# Minibinder replacements against a bacterial protein adenylyltransferase

A phenylalanine sits on one of this site's helices, a nonpolar ring with a glutamate and two arginines close by in sequence. It belongs to the target, a bacterial protein adenylyltransferase, or possibly one domain of it.

Target sequence: MESLFEKLSQEQHLRGLNQDAFAHRGAEILGTLNARTPIREGNGRTQREFVRALAHKNGYWADWSKVSREELYKASDVSFMRGENTLFEELLKTAIEPIS

Starting minibinder, 94 residues: SKRVAKALEYLYKILQKYYEVEDEEGSDDEEEDDAIAELFSKVLLAVIKEKGKELSVKELIEEALEEFEKKARKKGYDEKKIKRFRKVVLEVIN

Predicted structure:
């Protein structure tokens, strides 16, 4: 958890990322957060809002209405059980759009 | 910087506690709850970018809270929710 926030504080890793790169890095963030504070334990809204704020700062908005609860739980389970964040990444690619 | 990292950690903890509190209160407007959380997050990230090398962690969060309250009231968000959000922030950082 602490190393996640230190990596984020270097902002350069998220700044200037194109949409696909942001989705990849955002999925890594979600995977780390989900491992410590699982979505199944009621942390889904927290994680979505945290990522929404990061996306907005980087020129994207996240439309979570495009992602069903079932899709989010499945991505969470795969990430938790296998350490694979590819489903989170697909959800982010679906959800984010350039702000302008 | 360790101060910016700590401020981001506090943001996550504030959001986590806020949603716990709103769930316990039986909030009837989840869209407004999300809008309030989003506003504070945006304001804090802007304050960190502008003053993250100048202010302490508590000062960053307190300045963001003050600006958040002004903007939330201007947008007409529920005053009870604004006050609950303020209480959550102060509990987390103290």
């Amino acid at each position: 958890m602490e190393s996640l926030f230190e990596k984020l504080s270097q902002e350069q890793h998220l700044r200037g990322l194109n949409q696909d790169a942001f989705a990849h890095r955002g999925a890594e963030i979600l995977g780390t957060l989900n491992a410590r504070t699982p979505i199944r334990e009621g942390n889904g809204r927290t994680q979505r809002e945290f990522v929404r704020a990061l996306a907005h700062k980087n020129g994207y908005w996240a439309d979570w209405s495009k992602v069903s609860r079932e899709e989010l739980y499945k991505a969470s389970d795969v990430s938790f059980m296998r350490g694979e964040n590819t489903l989170f990444e697909e959800l982010l690619k679906t959800a984010i759009e350039p702000i302008s | 910087s360790k101060r910016v990292a700590k401020a981001l950690e506090y943001l996550y903890k504030i959001l986590q506690k806020y949603y716990e509190v709103e769930d316990e209160e039986g909030s009837d407007d989840e869209e407004e709850d999300d809008a309030i959380a989003e506003l504070f997050s945006k304001v804090l990230l802007a304050v960190i970018k502008e003053k993250g090398k100048e202010l302490s962690v508590k000062e960053l969060i307190e300045e963001a809270l003050e600006e958040f309250e002004k903007k939330a009231r201007k947008k007409g968000y529920d005053e009870k929710k604004i006050k609950r959000f303020r209480k959550v922030v102060l509990e987390v950082i103290n």

All structures and binding changes here are computed predictions, not experimental observations.

That phenylalanine is target F50. The binder lays its first helix across it and target F5, while its second helix faces the target's charged R45, E49, R52 and K57. Each trial makes replacements in the incumbent, the best binder so far.

## Trial 1: E9Q, L15S and D34M

If E9Q, L15S and D34M are engineered into this binder, the target is predicted to find it a far looser partner. Beforehand, binder E9 rests on target F5, L15 covers target E49 and F50, and D34 pairs with target R45. Losing both a nonpolar contact and a salt bridge could be costly, but the variant cannot be placed reliably, so there are no new contacts to judge by.

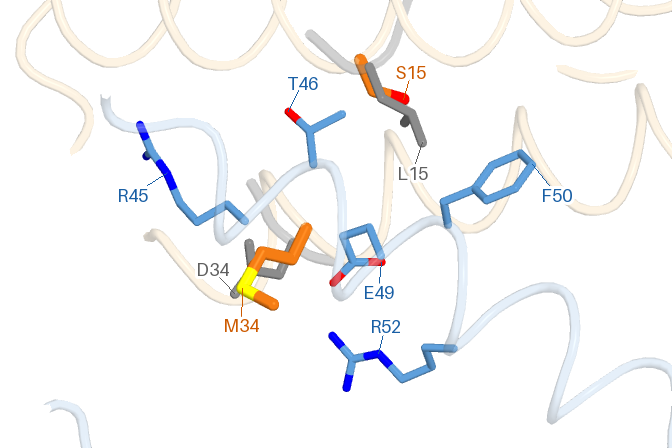
D34M and L15S near target R45, E49 and F50, with old side chains gray, new ones orange and target residues blue. The close-ups each come from a single predicted structure, whose polar contacts are dashed; the text counts only contacts that most of the models share.

## Trial 2: S1N and Q16N

S1N with Q16N versus the incumbent: weaker, by prediction. Binder N1 gains a backbone hydrogen bond to target S9, and the shorter amide at 16 switches its hydrogen bond from target N43 to T46. Binder Y12 also loses target Q47. The new bonds apparently fail to repay these losses.

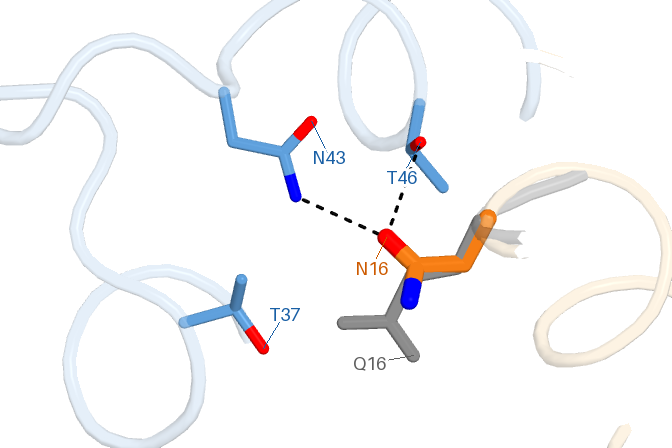
Q16N among target T37, N43 and T46.

## Trial 3: S1H, A5S and E30Y

What S1H, A5S and E30Y do to predicted binding is leave it about as it is. Binder H1 reaches target S9 and Q12, and S5 hydrogen-bonds to the backbone of target F5. Meanwhile, target R45 loses its hydrogen bond with binder position 30 and its salt bridge with D34. Gains and losses may cancel.

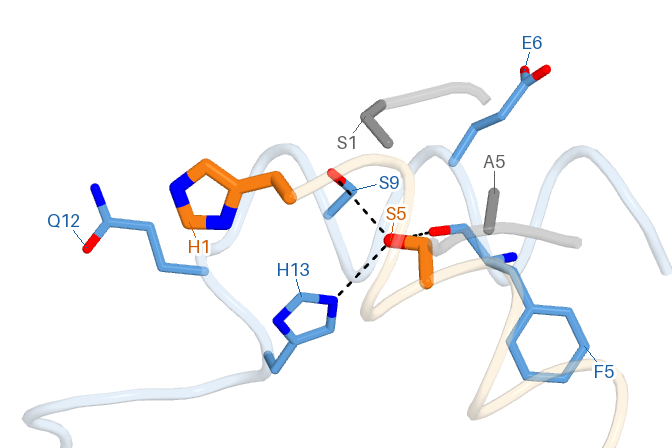
A5S and S1H beside target F5, S9 and Q12.

## Trial 4: A5G and L8P

The variant with A5G and L8P is expected to bind worse. Both positions give up their packing against target F5, and binder P8 lies against target H13 and F50 instead. Glycine and proline both tend to destabilize helices, so either could contribute.

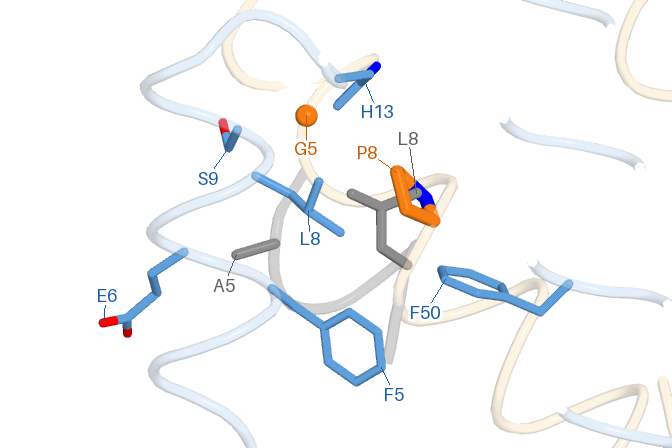
L8P and A5G with target F5, H13 and F50.

## Trial 5: E38D, S41P and K49L

With E38D, S41P and K49L, computed affinity is roughly maintained. Binder D38 gains a salt bridge to target R52, P41 meets target A53, and L49 removes a positive charge from beside target K57. A proline within the second helix may offset these apparent benefits.

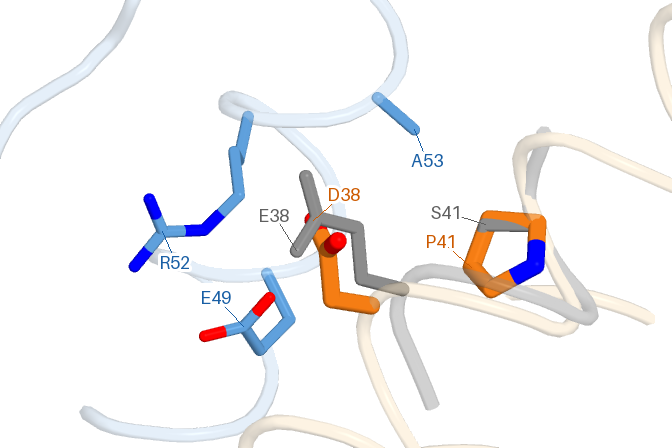
E38D and S41P facing target E49, R52 and A53.

## Trial 6: V4A and S41N

If V4A and S41N go in, the target should find the binder a looser partner, the model predicts. Shortening binder V4 removes its contact with target S9, although A5 picks that residue up. Binder N41 gains a hydrogen bond to the backbone of target E49, while Y12 loses target Q47. Neither replacement can be singled out.

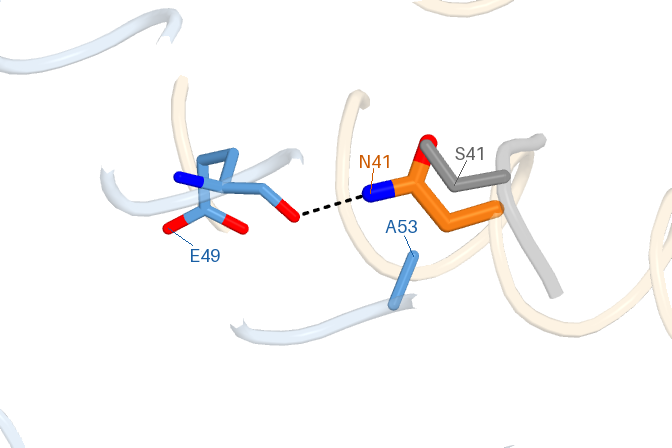
S41N next to target E49 and A53.

## Trial 7: S1E, A5Y and E9P

S1E, A5Y and E9P versus the incumbent: weaker in the model. Binder Y5 lies on target S9 and Q12, whereas alanine sits on target F5 and E6. Binder P9 keeps target F5, and E1 finds no lasting partner. The bulky ring or the proline may disturb how the first helix seats. The starting design remains the incumbent.

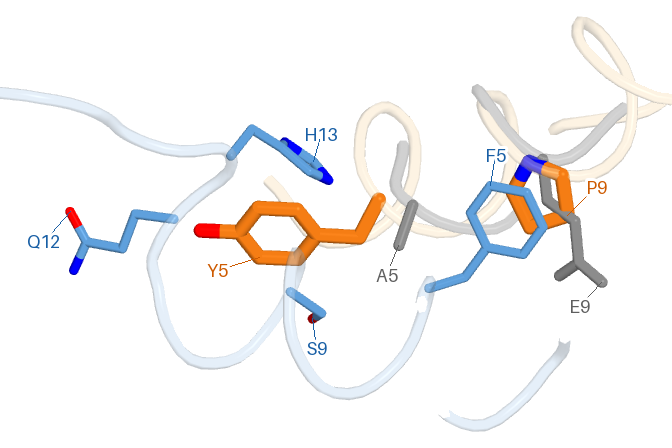
A5Y and E9P near target F5, S9 and Q12, with the old binder superposed on the new pose.

## Trial 8: L8W

What L8W does to predicted binding is strengthen it. The leucine contacts target F5, L8 and S9; the tryptophan instead reaches target H13, F50, A53, L54 and K57, and hydrogen-bonds to that histidine. The indole probably suits this spot because it offers a broad nonpolar face with a polar NH. A few contacts lapse elsewhere, but W8 is carried forward.

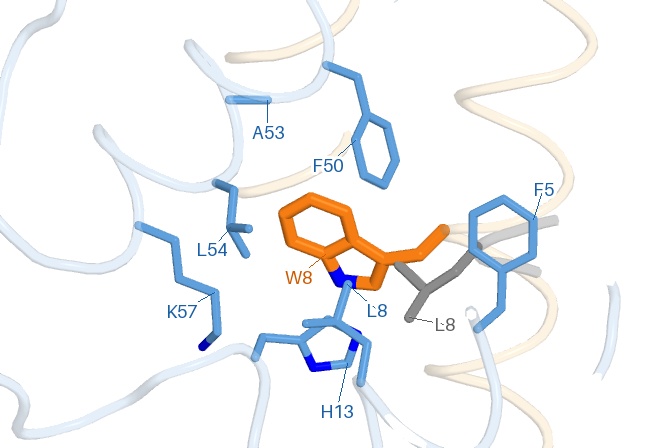
L8W among target F5, H13, F50, L54 and K57.

## Trial 9: E38S and K49E

The variant with E38S and K49E is expected to bind better. Binder S38 removes a carboxylate from beside target E49 and hydrogen-bonds to target R52. At binder position 49, a lysine that by now has no stable partner becomes a glutamate paired with target K57. Better charge matching is the likely explanation, and both replacements stay.

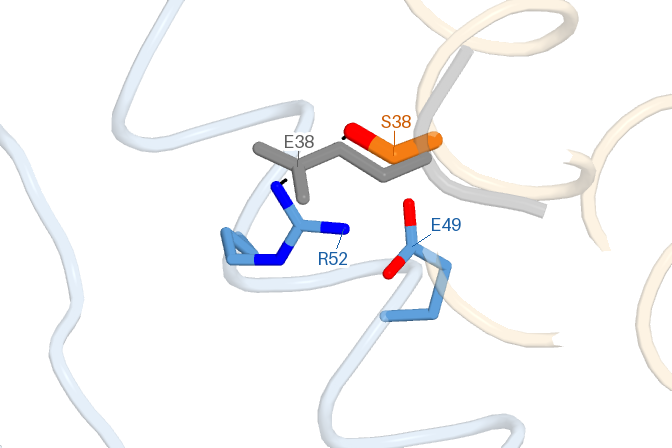
E38S beside target E49 and R52.

## Trial 10: E9M, L11W and K42P

With E9M, L11W and K42P, computed affinity increases. Binder M9 extends the contact with target F5 to M1 and E2. Binder W11 covers target F50 and A53, where leucine only grazes F50, and W8 gains target F5 and L8. The added packing plausibly outweighs losses such as that between binder position 42 and target H56. All three enter the incumbent, though the proline may be a passenger.

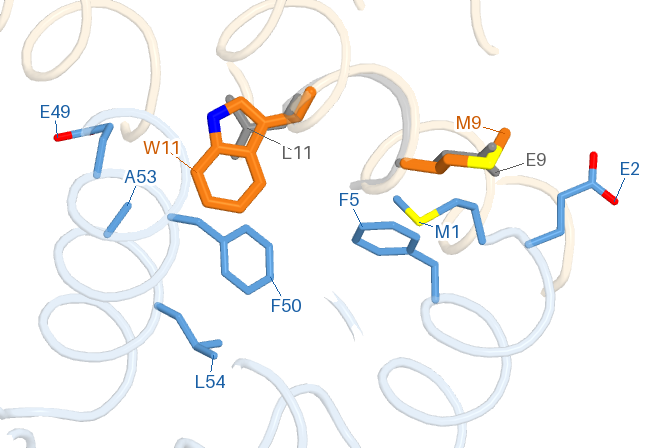
E9M and L11W against target M1, E2, F5, F50 and A53.

## Trial 11: S41N and P42M

If S41N and P42M are introduced, the target is predicted to find the binder a far looser partner. Asparagine forfeits the hydrogen bond from binder S41 to target E49, and M42 finds nothing to hold. Binder M9 and Y12 also lose target M1. Both trials containing S41N fare poorly, which casts suspicion on it, but neither isolates it.

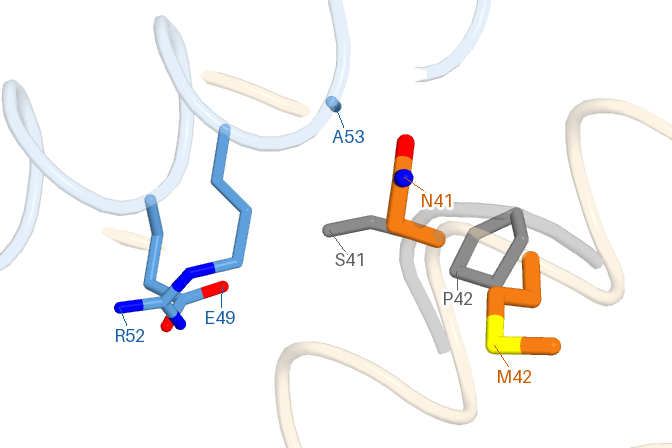
S41N and P42M near target E49, R52 and A53.

## Trial 12: S38E and L45I

S38E with L45I versus the incumbent: about equivalent, by prediction. Glutamate returns beside target E49 and the serine's side-chain hydrogen bonds go, while binder I45 settles against target A53 and K57. Either that packing compensates, or S38 matters less than trial 9 might suggest. Neither replacement is kept.

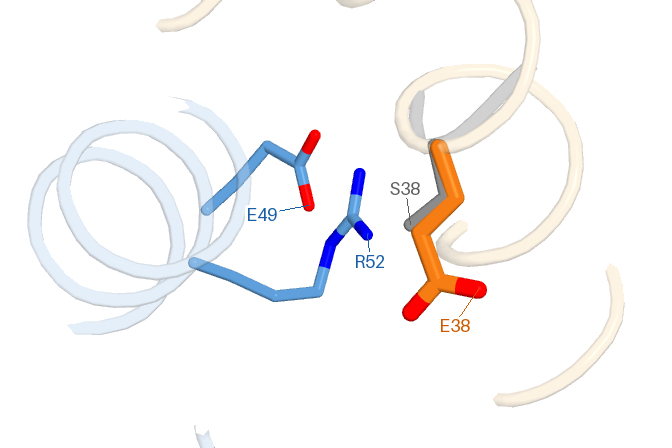
S38E with target E49 and R52.

## Trial 13: A5G

What A5G does to modelled binding is weaken it. Without the methyl group, position 5 only brushes target F5 and E6, and binder W8 loses target F5 too. Alanine probably supplies both a snug fit and helix stability.

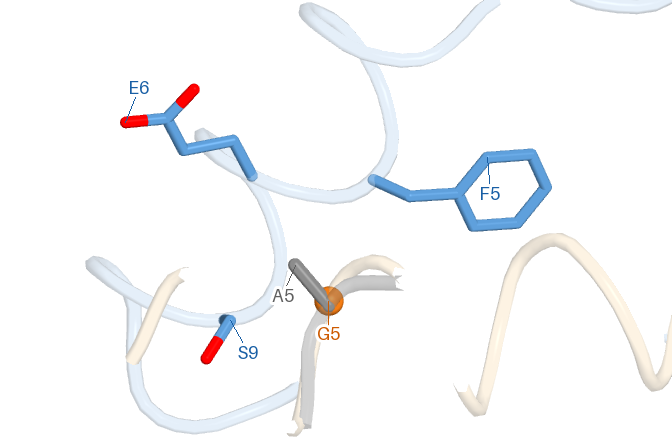
A5G opposite target F5, E6 and S9.

## Trial 14: Y19R and D33N

The variant with Y19R and D33N is expected to bind far worse. A ring lying on target R45 and T46 becomes a positive charge beside that arginine, while binder D33 loses its salt bridge to it. Binder E22 and E30 pair with target R45 instead, apparently without making up for the poorer charge match.

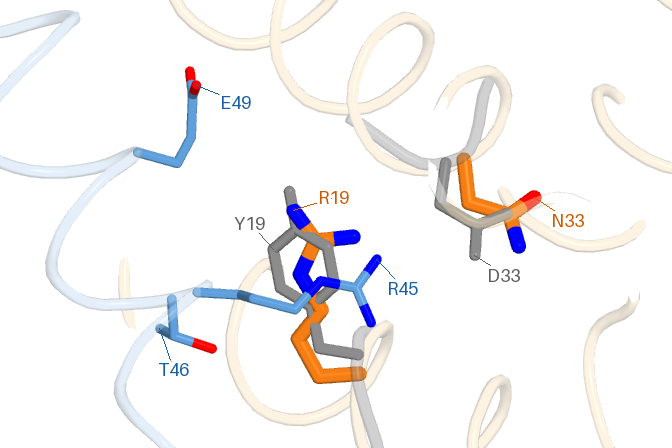
Y19R and D33N around target R45, T46 and E49.

## Trial 15: Y12T and A37H

With Y12T and A37H, predicted affinity drops sharply. Binder Y12 nestles among target M1, F5, L33, T46 and F50 and hydrogen-bonds to target T37 and Q47, a span threonine is unlikely to fill. Histidine might also crowd target E49, where binder A37 sits. The variant's placement is too uncertain to check either idea.

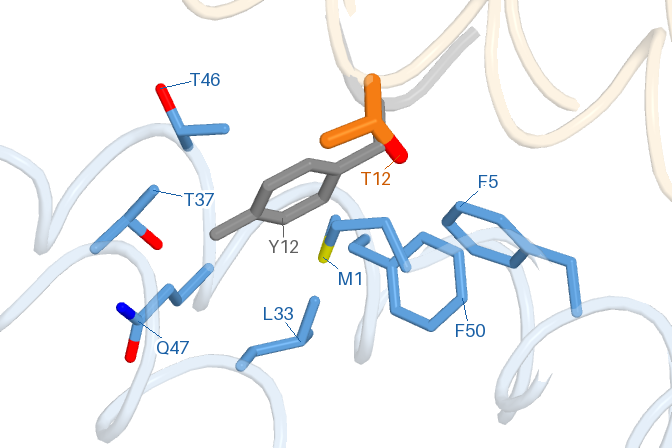
Y12T amid target F5, L33, T37, Q47 and F50.

## Trial 16: M9A

If M9A is built in, the target is expected to find the binder a looser partner. Alanine keeps target F5 but no longer reaches M1 or E2. This single replacement suggests that methionine's length is useful in itself.

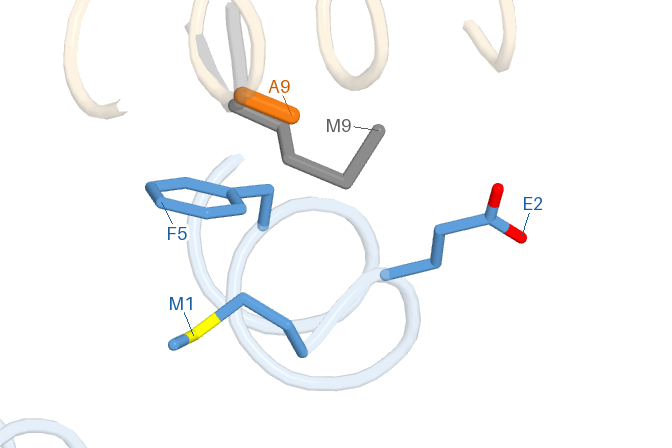
M9A beside target M1, E2 and F5.

## Trial 17: A5S

A5S versus the incumbent: about equivalent in the model. Serine keeps the packing against target F5 and E6, although binder Y12 no longer packs against target T37. A small side chain seems sufficient here, even a polar one. Alanine stays.

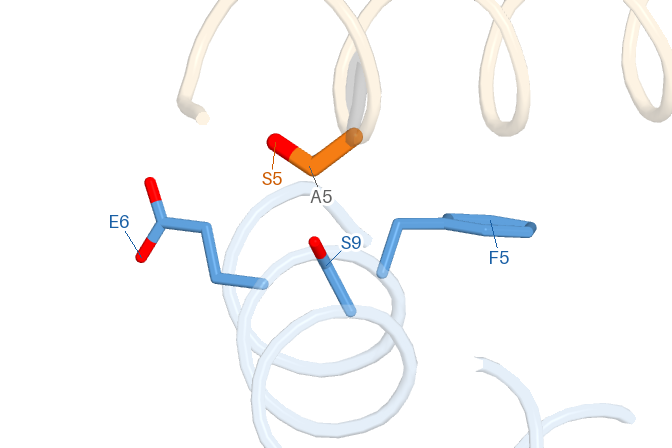
A5S against target F5, E6 and S9.

## The design with L8W, E9M, L11W, E38S, K42P and K49E

The best design is the one from trial 10. It is predicted to bind far better than the start, and its interface is modelled with confidence.

Final sequence: SKRVAKAWMYWYKILQKYYEVEDEEGSDDEEEDDAIASLFSPVLLAVIEEKGKELSVKELIEEALEEFEKKARKKGYDEKKIKRFRKVVLEVIN

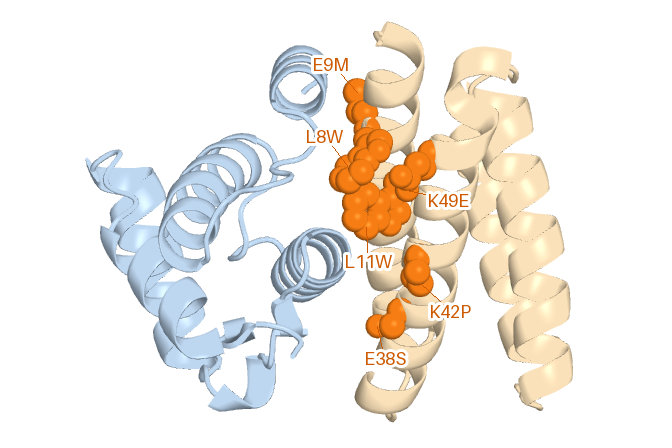
The whole final complex, target pale blue and binder pale orange, with side chains that differ from the start as orange spheres.

## What this target wants

On the binder's first helix, the predictions favor large side chains over target F5 and F50. Single replacements support tryptophan at 8, which also hydrogen-bonds to target H13, methionine at 9, and a small alanine or serine at 5. Tryptophan at 11 and tyrosine at 12 appear to complete the patch, on the evidence of contacts and combined replacements.

Around that patch, they favor complementary polar groups: binder Y19 and acidic D23 and D33 at target R45, a glutamate at binder position 49 for target R15 and K57, and serine at 41 for target E49. Position 38 looks more permissive.

The predictions argue against glycine at binder position 5 and alanine at 9. More tentatively, since these come only in combinations, they disfavor proline in the first helix, a bulky ring at 5, shortening Y12 or L15, asparagine at 41, and positive charge beside target R45.